Scientist: A histidine on a target loop stands out at this site, with side chains from the binder's second and third helices gathered around it. The target is a dihydrofolate reductase family protein from Propionibacteriales, and its partner is an 89-residue minibinder.

Target sequence: MSRVIGDITISLDGFVDGTGDGVEALHAWALASDDPVDAAELATVATAGAVVMGRGTFDVVDGPHGWQDGLGYGAREDARPPFFVVTREAPASVRLAATHDVSFVTGGPAAAVAAARRAADGADVYVMGGGATVGSFLAARLLDVLQLHVAPQVLGSGTRLFTGSAHRLVQRDVRVSRAAAHLTYEVLTPAP

Starting binder: SERFSKKDADSLLDFLEMIAKAFKRNPASFPILQPKFAKRMAKAKEKGVPEADLDKLTAVLLDFIAKNGDVKDLIEKMRGLLEKILANL

A model of the two together, with the target as the first chain:
């Protein structure tokens, strides 16, 4: 019922970041577009039933300049969505615990996905944490859906989303704007 | 030099204007933008900007978000803070 979605912006040549100001241009569909197609794509994150993130991303948003009380994603007024942080060891202190529903999962990424599916109760689970996290979850076969926002850029270098594992995909939807092609792929499980 | 420079300040100001405009266009963008802002603060810290000054920049941004403020007003406040930071480094 609950799908696990990797949602990520990439360049045409498969990079999720680059050097200099290329990263901001890569995300123009989310940051600078008035197109209702782009707005609808951005709004889908609000429908998450649960979020899984890596420890690196958690440390950024829990830091002093990250998410703040009442202004961050998942703030306690509605306590949604719950967050599941993949980590080897829970942090000693958690600033966001006062305002957010955050759980630390030490049993690995698959355990975090399982917990997030239970918490999502039929809604979708989103993997948050940038390209390296989404790529690793894809390689570990933990994603049901790959949602790509393909910017009209060739970056030439940076962090690759796809790092060597092979996957069969079914194209389920395509939406386009001047700022991005939004591609929805079902990720097929290989035969056992 | 590895010290926070005028070029770094101008780059940060351009980034802050982009954030502010993105928020005004669609407030749902803000959770996506906060980690990027936090990374810029970490880079500034590595280049010698005192934590107290980073806290001031953060507070001004969060006040803009909370009050759905004016972009031009935000940028004027941020420019003033960054000029003081550069003068004191």
């Amino acid at each position: 019922m609950s799908r696990v979605i990797g949602d990520i912006t990439i360049s045409l040549d498969g990079f999720v970041d680059g050097t200099g100001d290329g990263v901001e241009a890569l995300h123009a569909w989310a940051l600078a577009s008035d197109d209702p197609v782009d707005a609808a794509e951005l709004a889908t994150v609000a429908t998450a039933g649960a979020v899984v993130m890596g420890r690196g991303t958690f440390d950024v948003v829990d830091g002093p300049h990250g998410w703040q009380d009442g202004l961050g994603y998942g703030a306690r007024e509605d306590a949604r969505p719950p967050f599941f942080v993949v980590t080897r060891e829970a942090p000693a202190s958690v600033r966001l615990a006062a305002t957010h529903d955050v759980s630390f999962v030490t049993g690995g990424p698959a355990a975090a996905v399982a917990a997030a599916r239970r918490a999502a109760d039929g809604a979708d689970v989103y993997v948050m944490g940038g390209g390296a996290t989404v790529g690793s979850f894809l390689a570990a076969r933990l994603l049901d859906v790959l949602q790509l926002h393909v910017a009209p850029q060739v970056l030439g270098s940076g962090t690759r989303l796809f790092t060597g594992s092979a996957h069969r995909l079914v194209q389920r939807d395509v939406r386009v704007s001047r700022a991005a092609a939004h591609l929805t792929y079902e990720v097929l499980t290989p035969a056992p | 030099s590895e010290r926070f420079s005028k070029k770094d300040a101008d780059s940060l100001l351009d980034f802050l204007e982009m954030i502010a405009k993105a928020f005004k266009r669609n407030p749902a963008s803000f959770p996506i933008l906060q980690p990027k802002f936090a990374k810029r603060m970490a880079k500034a810290k590595e280049k010698g900007v005192p934590e107290a000054d980073l806290d001031k920049l953060t507070a001004v941004l969060l006040d803009f978000i909370a009050k759905n403020g004016d972009v031009k007003d935000l940028i004027e406040k941020m420019r003033g803070l960054l000029e003081k930071i550069l003068a004191n480094l």

Colleague: The structures are predictions, and every change in binding is computed from them, not measured.

Scientist: In binder helix 2, P35 touches target V61. What does P35Y do?

Colleague: It ranks far higher than the start and becomes the baseline. The tyrosine lies against T57, V60 and V61 on a target helix. Its ring probably covers more nonpolar surface, and removing proline may also steady the binder helix.

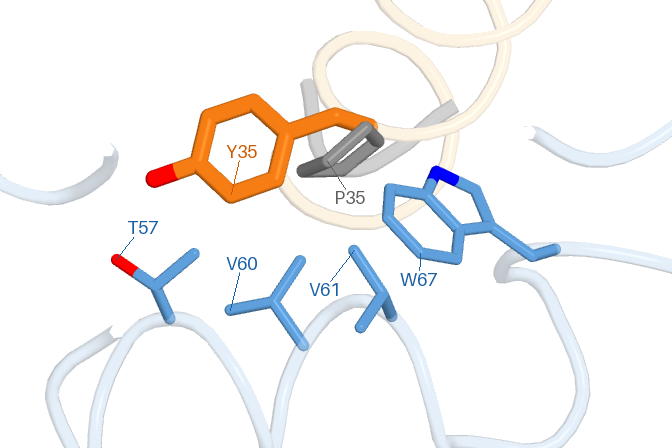
P35Y is shown near target T57, V60, V61 and W67, with the old side chain gray, the new one orange and target residues blue. Here and below, any dashes link polar atoms that lie close in one sampled model; the text goes by what most predictions agree on, which may be fewer bonds.

Scientist: Nearby, binder F37 rests against that histidine, target H65. How about F37Y?

Colleague: The ranking hardly moves, so F37 stays. Tyrosine also meets H65, and its hydroxyl gains no hydrogen bond to the target.

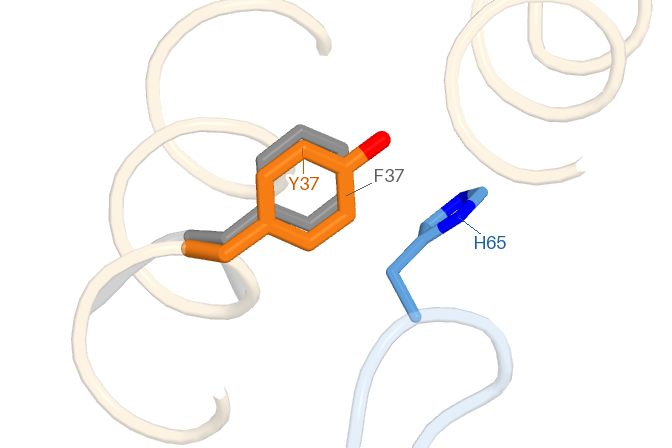
F37Y is shown beside target H65.

Scientist: And I65V, where binder helix 3 contacts target L71?

Colleague: It ranks about level and is not kept. The shorter valine loses steady contact with the target, suggesting that this touch on L71 contributes little.

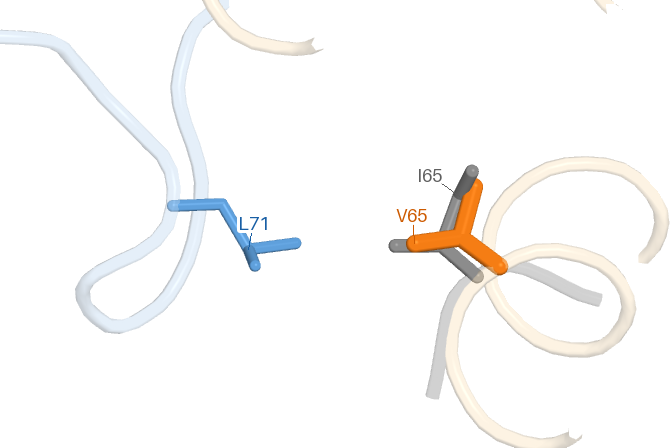
I65V appears with target L71.

Scientist: K36 in binder helix 2 hydrogen-bonds to target H27 and leans on H27 and L31. What about K36F?

Colleague: That mutation is predicted to improve binding and joins the baseline. Phenylalanine gives up the hydrogen bond but contacts target V23, E24, H27 and L31. A broad ring seems to fit this partly nonpolar patch better than a flexible, charged chain.

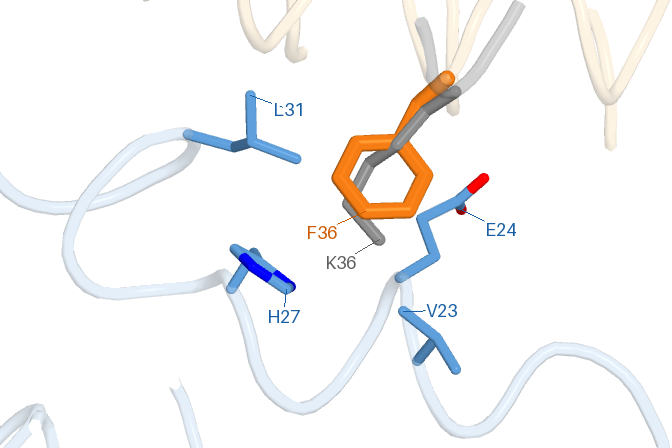
K36F is drawn among target V23, E24, H27 and L31.

Scientist: In binder helix 1, A22 touches target L31. How does A22Q fare?

Colleague: It outperforms the baseline in silico and is carried forward. Glutamine lies along target A30, L31 and A32 and hydrogen-bonds to the backbone of A30 and S33. These bonds apparently outweigh those that binder R25 loses to the same stretch of backbone.

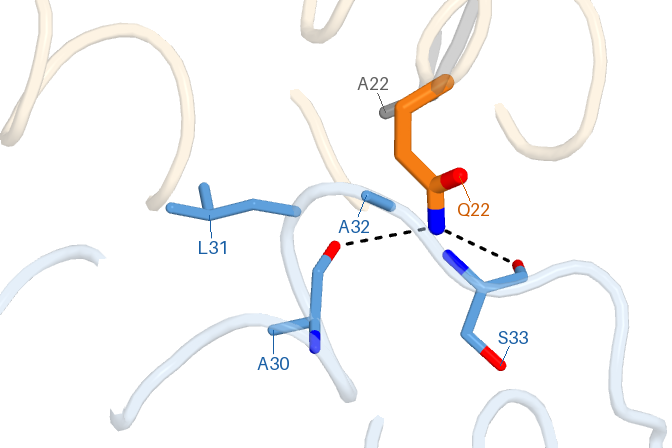
A22Q is shown with target A30, L31, A32 and S33.

Scientist: Binder F36 now spans target V23, E24, H27 and L31. What happens with F36A?

Colleague: The variant ranks lower, so F36 remains. Alanine reaches only L31, presumably leaving the rest of the patch uncovered.

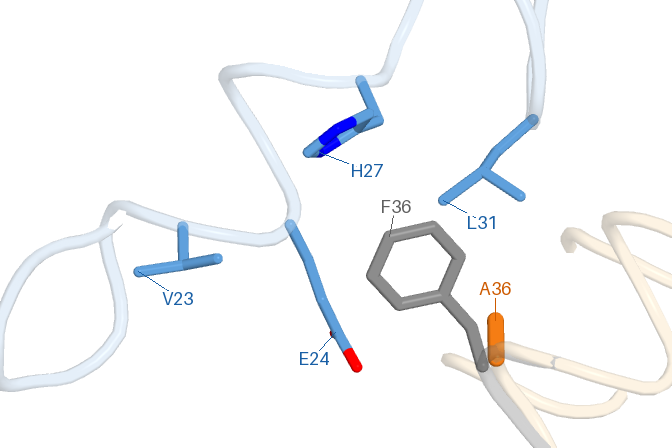
F36A appears against target V23, E24, H27 and L31.

Scientist: Binder S11 in helix 1 grazes target D21, and binder D55 in helix 3 grazes target H65. What about S11D with D55L?

Colleague: Predicted binding is essentially unchanged, and neither is kept. Binder D11 has no stable target contact, while L55 settles against H65. Binder L54 loses its own contact with H65, so one leucine may simply replace another.

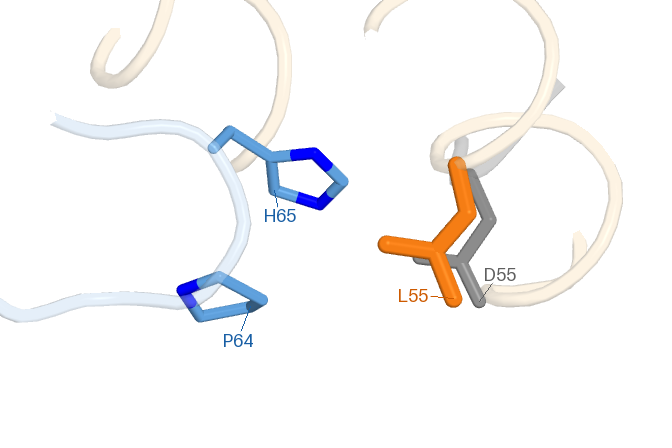
D55L is drawn beside target P64 and H65.

Scientist: A38 in binder helix 2 also sits against target H65. And A38T?

Colleague: It is expected to hurt, and alanine stays. Threonine touches target V60, H65 and G66 and hydrogen-bonds to the H65 backbone, so the contacts alone don't explain the drop. Perhaps a larger side chain crowds the loop.

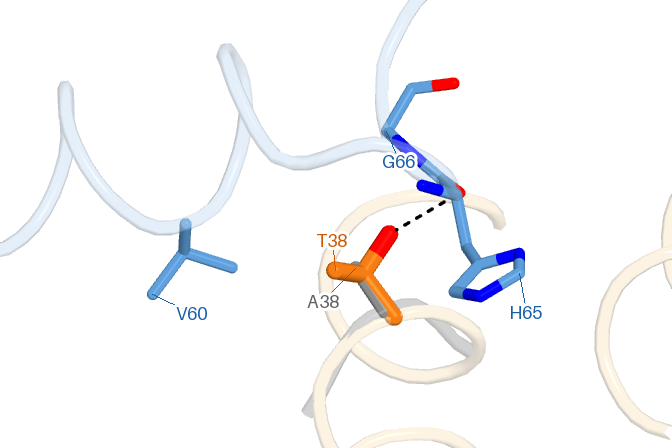
A38T is shown near target V60, H65 and G66.

Scientist: What does D55L do alone, replacing the aspartate that skims target H65?

Colleague: It ranks with the baseline, which is retained. Again L55 meets H65 as binder L54 lets go, consistent with an even trade.

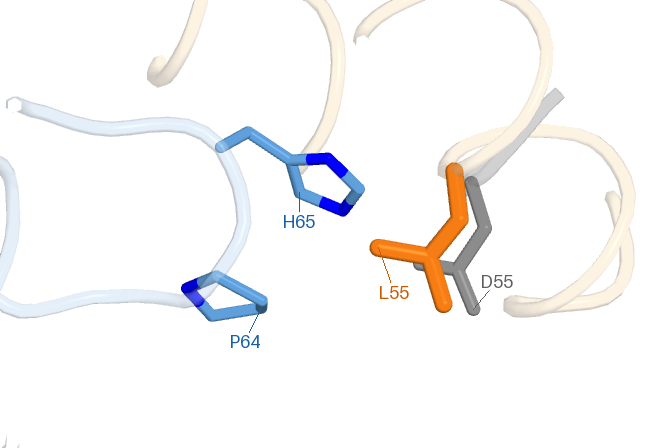
D55L appears next to target P64 and H65.

Scientist: Binder loop residue N26 brushes target A39 and L42, while binder F36 covers the patch around target H27. How do N26D and F36D fare together?

Colleague: They are predicted to destabilize the complex greatly and are dropped. Binder D26 has no lasting contact, D36 scarcely reaches target L31, and binder Q22 loses its bond to target A30. Trading the ring for a negative charge near target E24 is a plausible cause, though the mutations aren't separated.

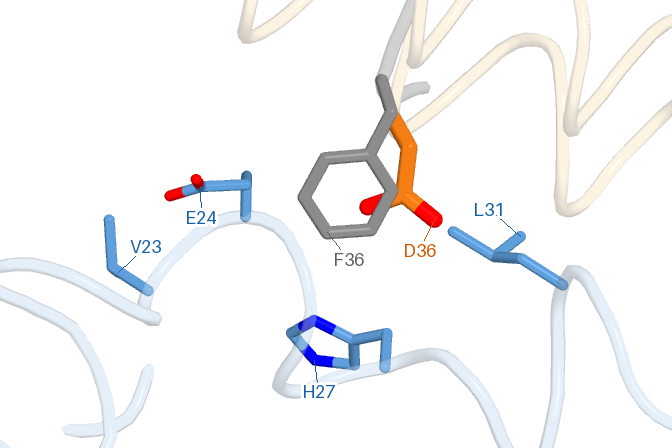
F36D is shown with target V23, E24, H27 and L31.

Scientist: In binder helix 3, L62 contacts target Q68. What about L62A?

Colleague: It is expected to make little difference, and L62 stays. Alanine still touches Q68, so the extra bulk seems dispensable.

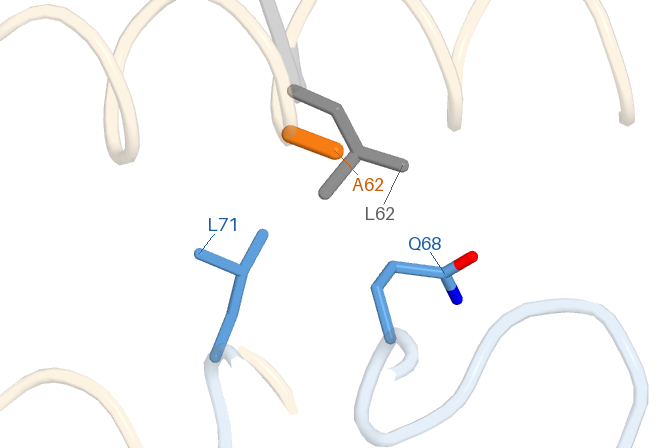
L62A is drawn near target Q68 and L71.

Scientist: M18 in binder helix 1 rests on target L31 and A32, and binder A38 on target H65. What comes of M18Y with A38Q?

Colleague: The pair underperforms in silico and is set aside. Y18 keeps A32 but loses L31. Q38 contacts target V60, G63, H65 and G66, hydrogen-bonding to the backbone of H65 and G66. Either the lost nonpolar contact or crowding at the loop could be responsible.

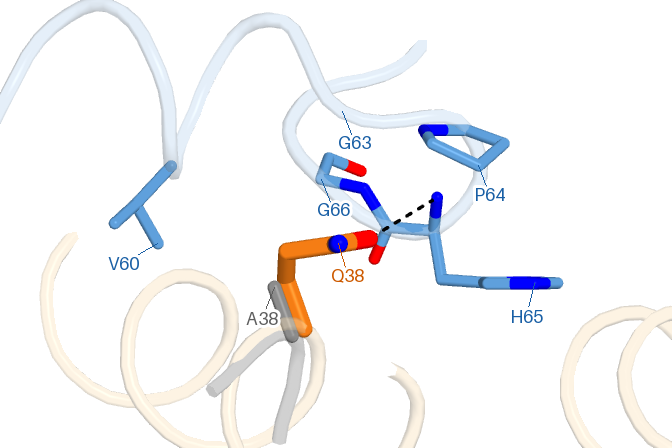
A38Q appears among target V60, G63, P64, H65 and G66.

Scientist: And F36I, replacing the binder's ring against target V23, E24, H27 and L31?

Colleague: It is predicted to impair binding, so the baseline holds. Isoleucine retains E24 and L31 but misses V23 and H27. Being hydrophobic seems insufficient here without the ring's reach and flat face.

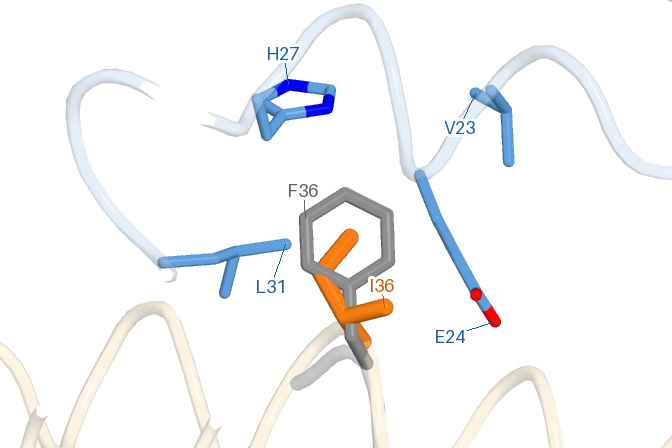
F36I is drawn with target V23, E24, H27 and L31.

Scientist: In binder helix 2, Q34 hydrogen-bonds to the target's G66 backbone and touches W67, while binder Y35 covers target T57, V60 and V61. What about Q34Y with Y35E?

Colleague: That variant ranks lower and is not adopted. Y34 contacts target H65, G66 and W67, with backbone hydrogen bonds to H65 and G66, but E35 only skims the target helix. Losing the ring at 35 may outweigh any gain at 34, although neither mutation is isolated.

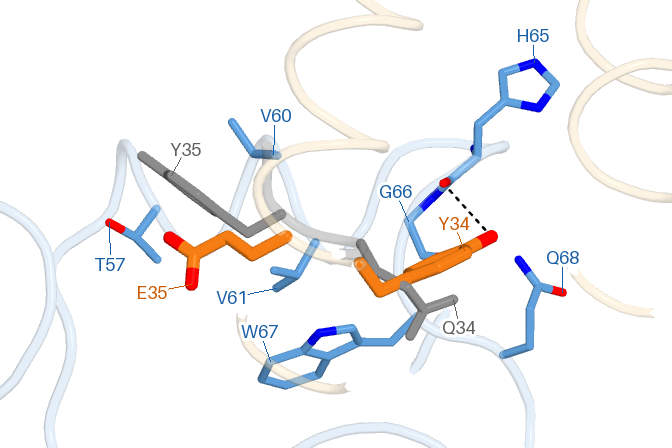
Q34Y and Y35E are shown with target T57, V60, V61, H65, G66, W67 and Q68.

Scientist: Binder D55 makes only glancing contact with target H65. How does D55T compare?

Colleague: It performs about the same in silico, leaving the baseline in place. Threonine is just as marginal against H65, which suggests the charge matters little.

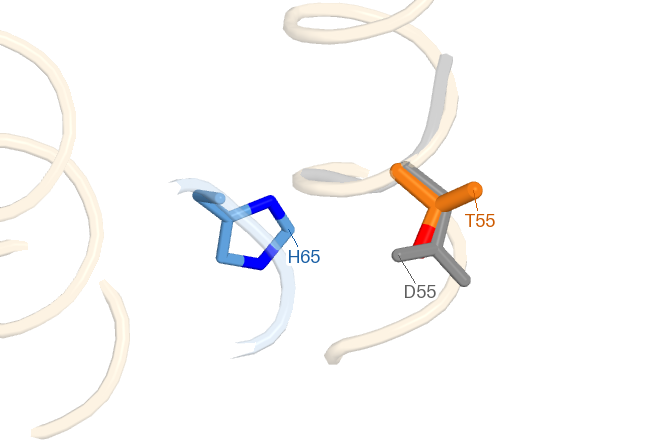
D55T appears beside target H65.

Scientist: Binder Q22 bonds to the backbone of target A30 and S33, and M41 in binder helix 2 touches target H65. What do Q22L and M41T do?

Colleague: Together they rank far lower, and both are discarded. T41 still meets H65, but L22 touches only target L31, and its side chain cannot hydrogen-bond. That points toward the lost glutamine, without ruling out a cost from M41T.

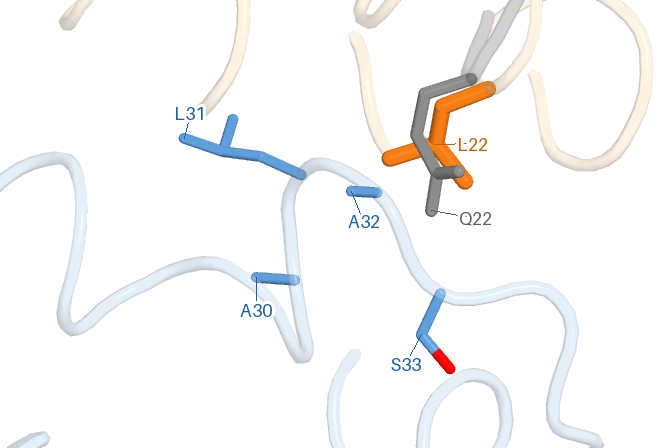
Q22L is drawn near target A30, L31, A32 and S33.

Scientist: F30 in binder helix 2 leans on target L71. What if F30A accompanies D55L, at the fringe of target H65?

Colleague: The pair is predicted to stabilize the complex and becomes the baseline. Binder A30 hardly reaches L71, and L55 meets H65. Binder Q34 now touches L71 and shifts its hydrogen bond from the backbone of target G66 to that of H65. Since D55L alone is neutral, F30A seems to matter, by itself or in combination. The contacts don't show why.

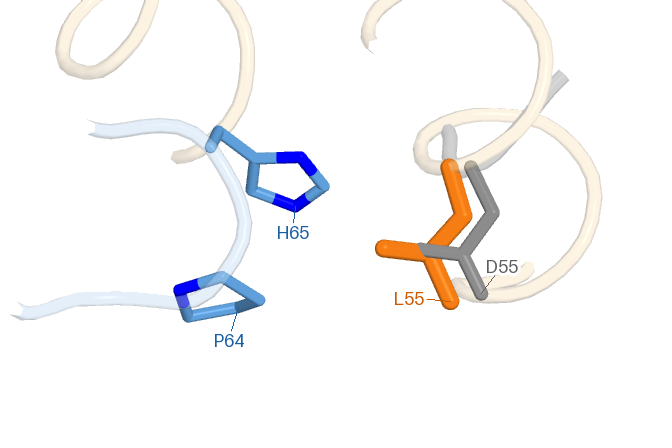
D55L is shown alongside target P64 and H65.

Scientist: Which design ranks highest overall?

Colleague: That variant, which carries A22Q, F30A, P35Y, K36F and D55L. It ranks far above the start, and its interface is predicted with confidence.

Final binder: SERFSKKDADSLLDFLEMIAKQFKRNPASAPILQYFFAKRMAKAKEKGVPEADLLKLTAVLLDFIAKNGDVKDLIEKMRGLLEKILANL

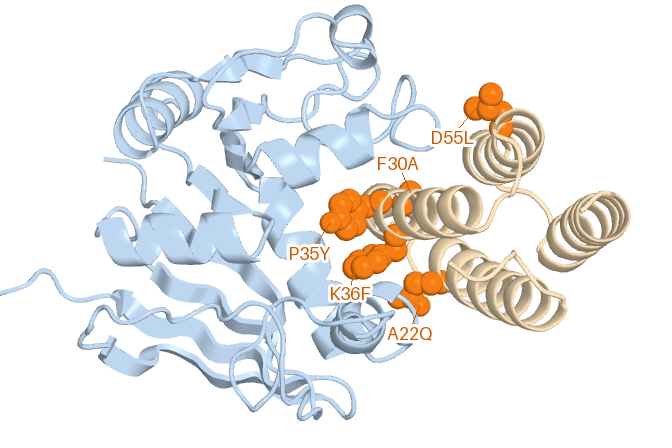
The whole final complex shows the target in pale blue, the binder in pale orange and side chains that differ from the start as orange spheres.

Scientist: So what does this target want from a binder?

Colleague: The predictions favor neighboring aromatic rings on binder helix 2: tyrosine at 35 against target T57, V60 and V61, and phenylalanine at 36 across target V23, E24, H27 and L31. At binder position 22 they favor glutamine, whose amide reaches the backbone of target A30 and S33. Beside target H65 they prefer a small alanine at binder position 38, and they reward alanine at 30 paired with leucine at 55.

The mutations at binder positions 37, 62 and 65 make little computed difference. The predictions argue against shrinking the ring at 36 or enlarging 38, even when that adds contacts. Judging from paired mutations, they also disfavor acidic residues at 35 or 36 and leucine in place of the amide at 22.